# Substitutions in a minibinder against an HTH arsR-type domain-containing protein

The target is an HTH arsR-type domain-containing protein from unclassified Chloroflexota.

Target sequence: MSDLPLEQAEQIAQIFAALGDPTRARIVYLLTQDEHSVNVLAEIAGVSASAVSHHLARLRDVRLVKARRRGNQVFYSVDDEHVSTLYRQVLHHLAHLKESLPEISPDETSQIEPEKVNDPR

Starting binder sequence: SDKEEILRILAEEGARFFKIIAKITGIKLNKEEIEEGARFIAETIAKKLGLDDEDVEKLYEIALEKLLSS

Backbone model:
């Protein structure tokens, strides 16, 4: 039996630990879809801006999110694309479990791109 | 062993994350869906770490137990 790749296992454990809180997991979920300010995250997640800032500090410490300053505002986004992929994989699997027939794309080239929640600024 | 303890932590934490995402999205799982979810978690961890089928079964059992608990 091969050795466990210890460094990779530790990185995965850190990601799961950081996402083991429902509020933090919801914040990261929102950030996989678009960048957001602290106030917007607080509004959508239904918690105080102070609580959001605390969660974001934890997430930044493990490099799951990054901050970008734009004028007087700070915006957050996912820093690690593997986190976005992980969320997508879990969400896709959950959707598959609930559907009795798989959704087959008619043709990717003929499909109008689904609407995304993008806030043009 | 250290390996077995690390695998236990990964499976339990991965199951917790899966359960949180299901809750966030409002998806409720029956018994068969929980079993398939545990399999998905185990296979996802094992693929990322290059683990063999024996380790997948260990991860599966742990993840299943965690998903079935509250």
């Amino acid at each position: 039996m091969s050795d466990l790749p210890l460094e990779q296992a530790e990185q995965i454990a850190q990601i799961f630990a950081a996402l083991g809180d429902p509020t933090r997991a919801r914040i990261v979920y929102l950030l996989t879809q678009d960048e957001h300010s602290v106030n917007v995250l607080a509004e959508i997640a239904g918690v105080s801006a102070s609580a959001v800032s605390h969660h974001l500090a934890r997430l930044r410490d493990v490099r799951l999110v990054k901050a970008r300053r734009r004028g007087n505002q700070v915006f957050y986004s996912v820093d690690d694309e593997h986190v976005s992929t992980l969320y997508r994989q879990v969400l896709h699997h959950l959707a598959h479990l609930k559907e009795s027939l798989p959704e087959i794309s008619p043709d990717e080239t003929s499909q109008i791109e689904p609407e995304k929640v993008n806030d043009p600024r | 062993s250290d390996k077995e303890e690390i695998l236990r932590i990964l499976a339990e934490e991965g199951a917790r994350f899966f359960k949180i995402i299901a809750k966030i999205t409002g998806i409720k799982l029956n018994k068969e869906e929980i079993e398939e979810g545990a399999r998905f978690i185990a296979e996802t961890i094992a693929k990322k770490l290059g683990l063999d089928d024996e380790d997948v079964e260990k991860l599966y059992e742990i993840a299943l137990e965690k998903l079935l608990s509250s």

All structures here, and all verdicts on whether binding rises or falls, are computed rather than measured.

## T25E

Swap in T25E and the starting design, our first baseline, becomes a weaker predicted binder. On binder helix 1, T25 only grazes target L91 and L94, while the longer glutamate rests against L91. Closer contact need not be favorable: a carboxylate beside leucine probably gives up water without gaining a polar partner. T25 stays.

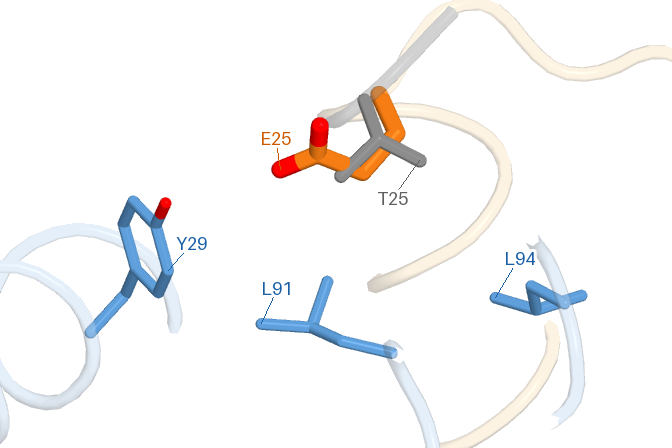
T25E near target Y29, L91 and L94, with the old side chain gray, the new one orange and target residues blue. The close-ups each come from a single predicted structure, whose polar contacts are dashed; the text counts only contacts that most of the models share.

## L7Y/F18L

The L7Y/F18L mutant is predicted to bind less strongly than the baseline and is dropped. In helix 1, tyrosine at position 7 makes fuller contact with target L4. Binder F18, however, spans target V90, H93 and L94, whereas leucine reaches only L94. That lost coverage may explain the result, though the two substitutions are not tested separately.

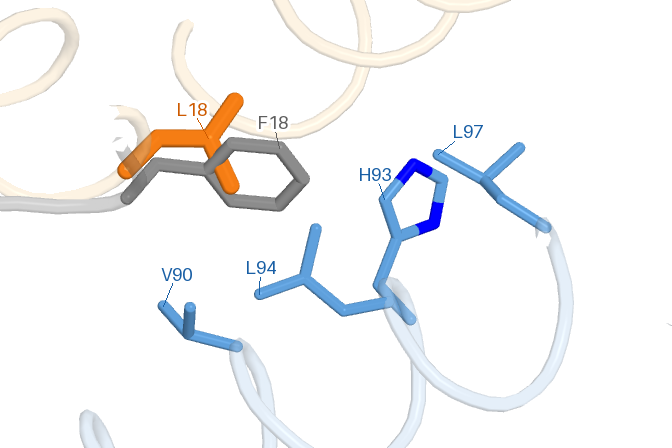
F18L beside target V90, H93 and L94.

## E33R/E36R

The E33R/E36R change helps predicted binding, and this mutant becomes the baseline. On binder helix 2, both glutamates lie against target L97, and E33 forms a salt bridge with target K98. The arginines instead hydrogen-bond to the target backbone, R33 at L94 and R36 at H93.

Arginine is a long hydrogen-bond donor, which plausibly suits the carbonyls near the end of this target helix. The pair comes out ahead despite losing the salt bridge and the contacts of the binder's loop with target K98.

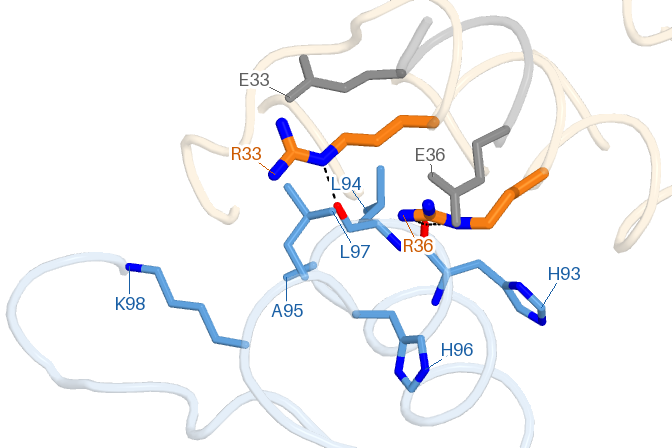
E33R/E36R along the target stretch from H93 to K98.

## T25D

Following T25D, the modelled complex is much less stable, so T25 is kept. In this baseline, the threonine sits against target L91. Aspartate loses that contact and only brushes target Y29 and K98, and the binder's arginines lose their hydrogen bonds to target H93 and L94. Both acidic replacements fare poorly, suggesting that negative charge is unwelcome beside this nonpolar patch.

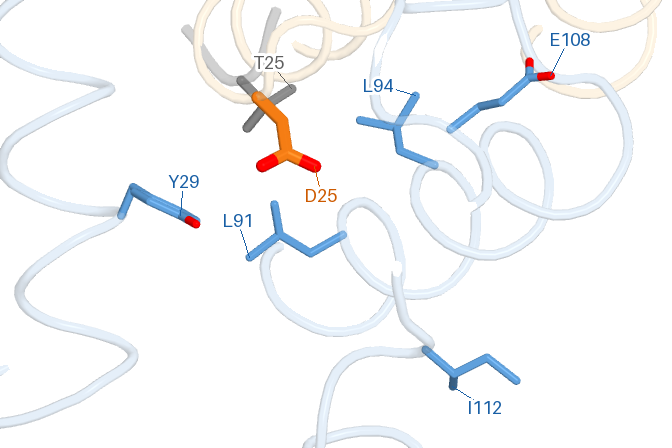
T25D with target Y29, L91 and L94.

## G37L

Swap in G37L and the design is expected to bind more strongly, making it the new baseline. G37, on helix 2, has no side chain and no lasting contact with the target. Leucine reaches target L94, while binder E32 and R33 gain contact with target L101.

Binder F17 and F18 give up some contacts in exchange. The likely benefit is that leucine fills a hydrophobic space, and it also favors a helix more than glycine does.

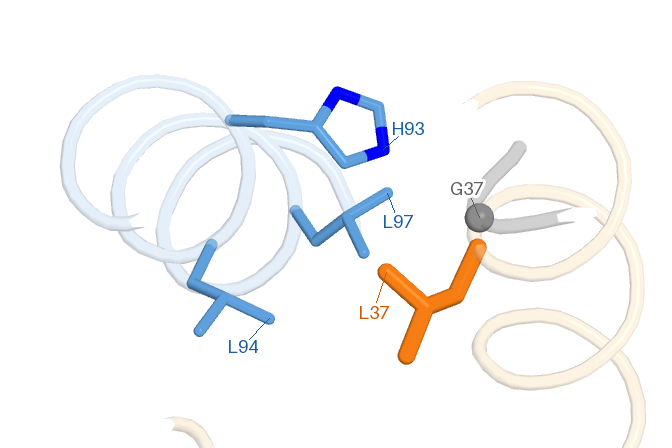
G37L next to target H93, L94 and L97.

## E32Q/L37R

The E32Q/L37R mutant is predicted to bind far less strongly than the baseline and is discarded. Beforehand, binder E32 touches target L101 and binder L37 touches target L94. The mutant cannot be placed reliably on the target, so its contacts are unknown. Forcing a charge against L94 is a plausible cause, but E32Q may contribute.

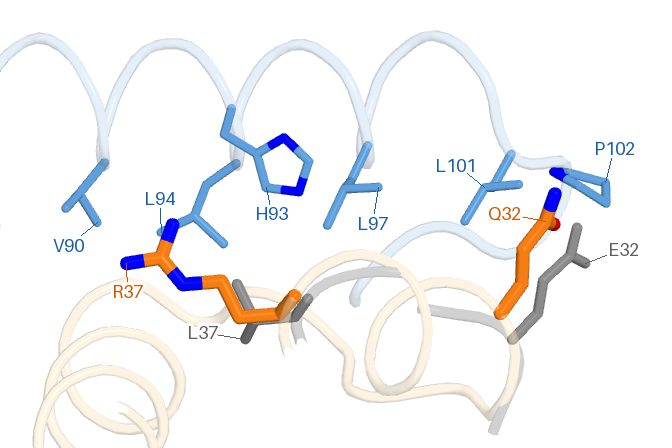
E32Q/L37R overlaid on the baseline pose, with target L94, L97 and L101.

## L10N/D55N

The L10N/D55N change badly hurts predicted binding and is not kept. L10 on binder helix 1 nestles against target A9, I12 and A13, whereas D55 on helix 3 hardly reaches target S2. No dependable arrangement emerges for the mutant. Suspicion falls mainly on L10N, because those nonpolar side chains offer an amide no hydrogen bonds.

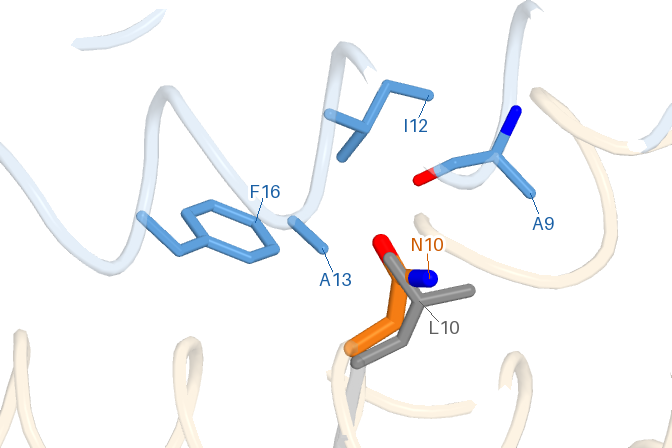
L10N overlaid on the baseline pose, with target A9, I12, A13 and F16.

## L7Q

Following L7Q, the complex is predicted to be far less stable, and the baseline stands. Binder L7 only skims target L4, yet with glutamine the binding geometry becomes uncertain. The contacts do not explain so large an effect. One possibility is that L7 supports the binder's own fold.

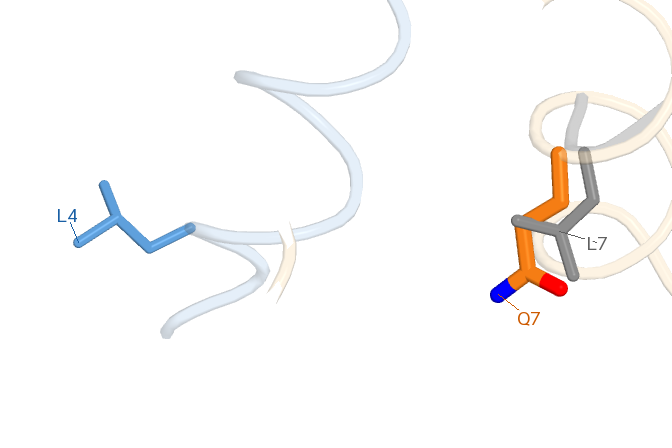
L7Q near target L4.

## R33K

Swap in R33K and the result is a weaker predicted binder, so R33 stays. The arginine lies against target L101. Lysine settles on target L97 instead, and binder E32 also loses touch with L101. Since both side chains are positive, arginine's reach or its flat guanidinium group seems to matter beyond charge alone.

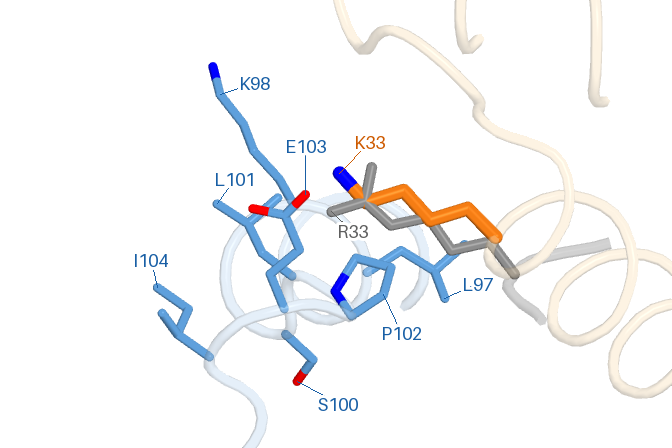
R33K among target L97, K98 and L101.

## F40L/G50I

The F40L/G50I mutant is computed to bind less strongly than the baseline and is set aside. F40 on helix 2 covers target Q89 and H93, but leucine retains only H93. Binder loop position 50 makes no lasting target contact with either residue, although its neighbor L51 loses target L4. The smaller side chain at 40 or a stiffer loop could be responsible.

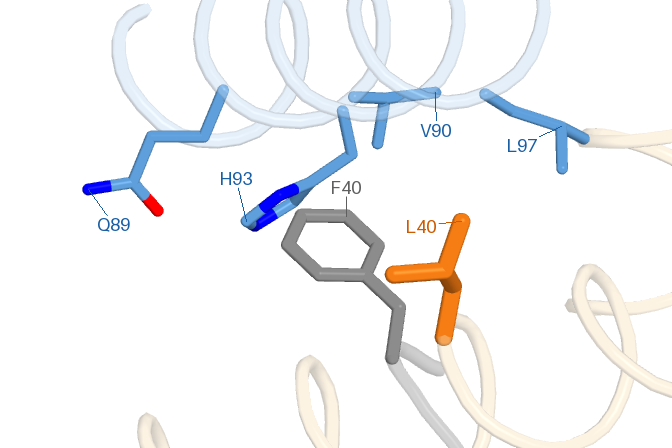
F40L beside target Q89, V90 and H93.

## I9V/R33I

The I9V/R33I change hurts predicted binding, leaving the baseline unchanged. Binder position 9 has only glancing contact with target A13, before and after. At position 33, the short, branched isoleucine loses target L101 and scarcely meets L97. This agrees with R33K in suggesting a need for reach, though I9V could share the blame.

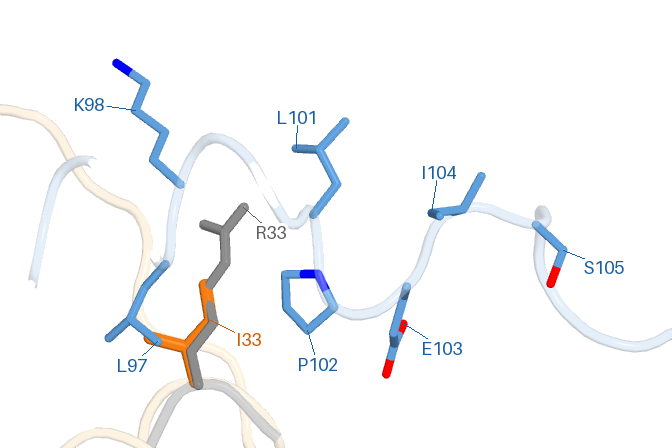
R33I with target L97, K98 and L101.

## I21V/F40N

Following I21V/F40N, the modelled complex is less stable, and neither substitution is kept. On helix 1, valine touches the same target residues as I21: Y87, V90 and L94. Asparagine at 40 keeps target H93 but loses Q89, and binder F17 trades target L86 for V90. Both substitutions remove nonpolar surface, which may outweigh a new hydrogen bond from binder T44 to target H93.

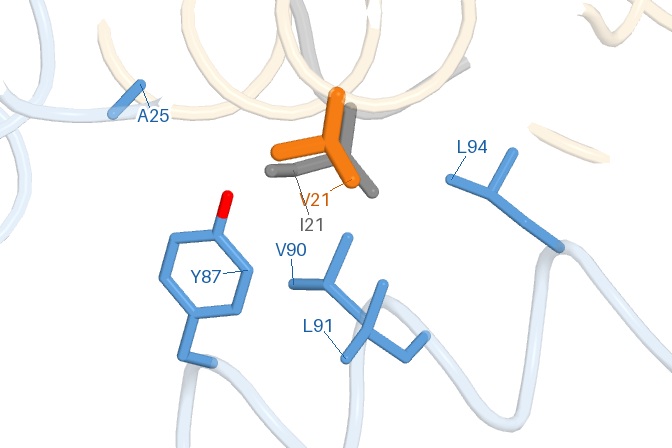
I21V against target Y87, V90 and L94.

## I6L/F17Y

Swap in I6L/F17Y and predicted binding becomes much weaker, so the baseline holds. Binder I6 meets target L4 and L6, while binder F17 sits among target F16, L19, L86 and Y87. The mutant's placement is too uncertain to interpret. Burying a tyrosine hydroxyl in that largely hydrophobic pocket could be costly, but the altered shape at position 6 may also count.

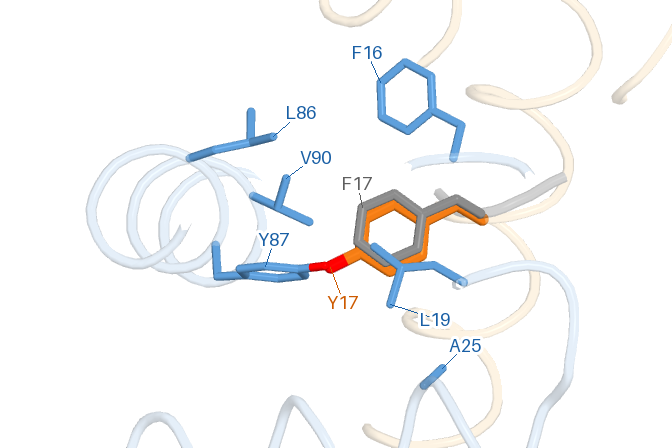
F17Y among target F16, L19, L86 and Y87.

## I6D/L51F

The I6D/L51F mutant is expected to bind far less strongly than the baseline and is dropped. Binder I6 and loop residue L51 both lean on target L4 in the baseline, and the mutant yields no trustworthy complex. Aspartate would bring charge into this small hydrophobic cluster, and phenylalanine might crowd it.

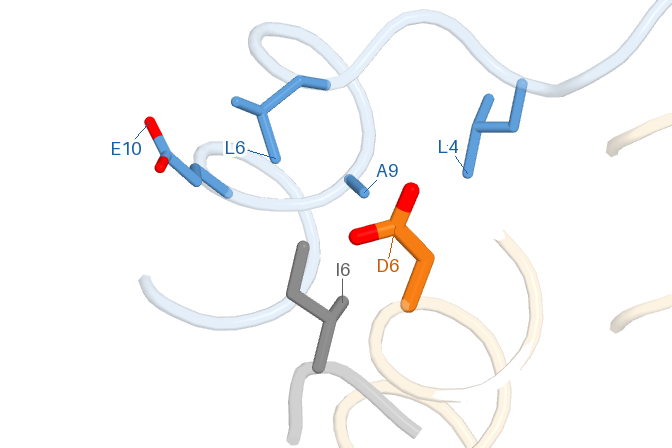
I6D near target L4, L6 and A9.

## F17R/F18W

The F17R/F18W change sharply hurts predicted binding and is rejected. In the baseline, F17 occupies the pocket lined by target F16, L19, L86 and Y87, with F18 alongside on target V90. Where the mutant would sit is unclear. A charge in that pocket is probably expensive, and the larger tryptophan may add strain.

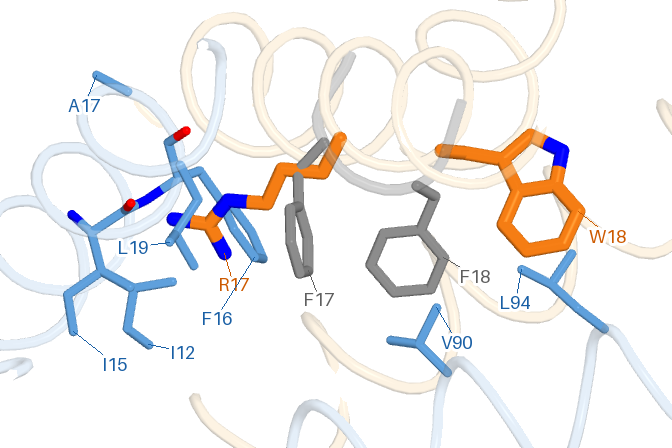
F17R/F18W overlaid on the baseline pose, with target F16, L19, V90 and L94.

## R36H/T44Y

Following R36H/T44Y, the complex is predicted to be more stable, and this mutant becomes the baseline. Histidine at 36 preserves the arginine's contacts with target L97 and L101. Farther along helix 2, T44 has no persistent target contact, but tyrosine reaches target F16 and L86.

Those residues also flank binder F17, so the new ring appears to extend the hydrophobic center of the interface. That makes T44Y the likelier contributor, although no mutant isolates it.

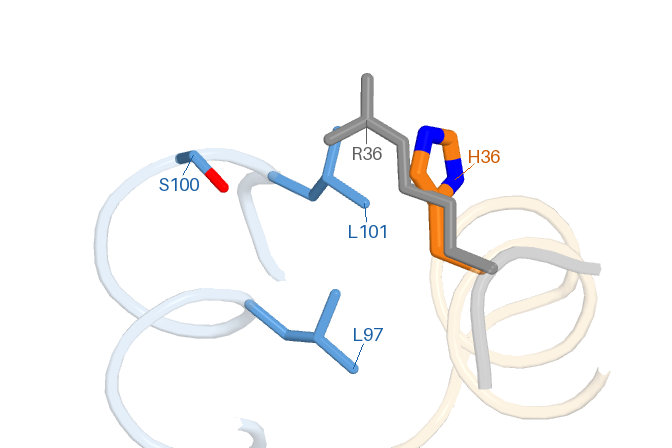
R36H beside target L97, S100 and L101.

## F18K/F40K

Swap in F18K/F40K and the design is a far weaker predicted binder, so both phenylalanines stay. F18 rests on target V90 and F40 on target H93, while the mutant has no reliable docked position. Flexible, charged lysines probably cannot replace the packing of these rings, either against the target or within the binder.

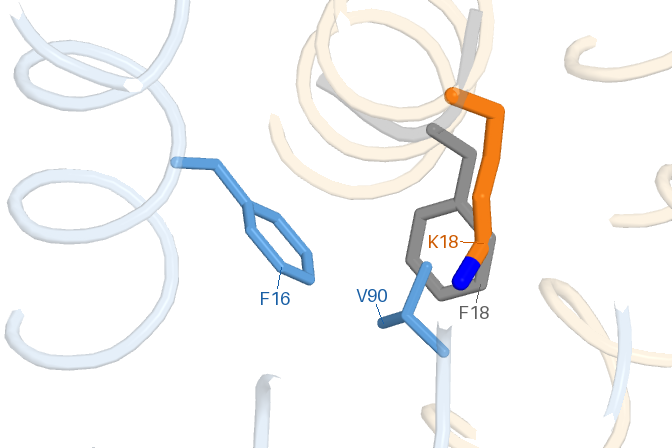
F18K overlaid on the baseline pose, with target F16 and V90.

## K3E/F17Y

The K3E/F17Y mutant is predicted to bind much less strongly than the baseline and is not kept. Binder position 3 touches target L4 with either charge. Y17 remains in the pocket but loses target V90, and binder I21 loses target L91 and L94.

Both mutants containing F17Y suffer heavily, suggesting that the hydroxyl disturbs the fit. Each carries another substitution, however, so this remains an inference.

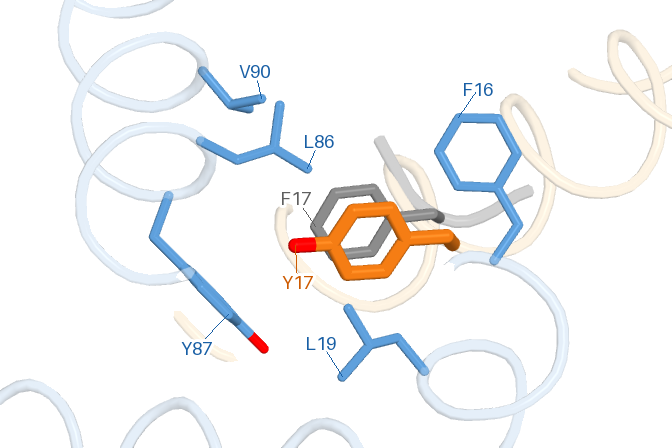
F17Y with target F16, L19, L86, Y87 and V90.

## The final design and what the target wants

The best design overall is E33R/E36H/G37L/T44Y, with position 36 passing through arginine on the way. It is predicted to bind far better than the start, and its interface is modelled with confidence.

Final binder sequence: SDKEEILRILAEEGARFFKIIAKITGIKLNKERIEHLARFIAEYIAKKLGLDDEDVEKLYEIALEKLLSS

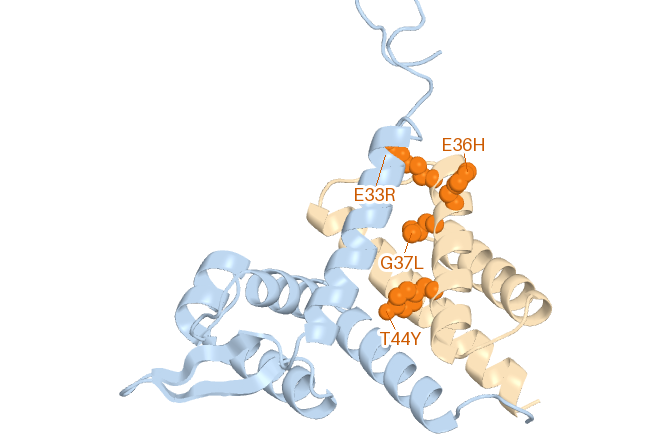
The whole final complex, with the target pale blue, the binder pale orange and the side chains of E33R/E36H/G37L/T44Y as orange spheres.

The predictions favor a broad hydrophobic face built from two binder helices. On helix 1, they favor phenylalanine at 17 for the pocket of target F16, L19, L86, Y87 and V90, supported by F18 and I21. Aliphatic I6 and L10 continue that face over target L4, I12 and A13. Evidence for these positions comes from paired substitutions, so their individual importance is less certain.

On helix 2, the clearest preferences are leucine at 37, against target L94 and L97, and arginine at 33, which in the final model hydrogen-bonds to the backbone of target K98 and L101. The favored design also keeps F40 on target H93 and combines H36, on target L97 and L101, with an aromatic Y44 on target F16 and L86.

The predictions disfavor acidic residues at binder position 25, charged or polar replacements within the hydrophobic face, and smaller side chains in place of the phenylalanines. They also favor keeping L7, even though it makes little contact with the target.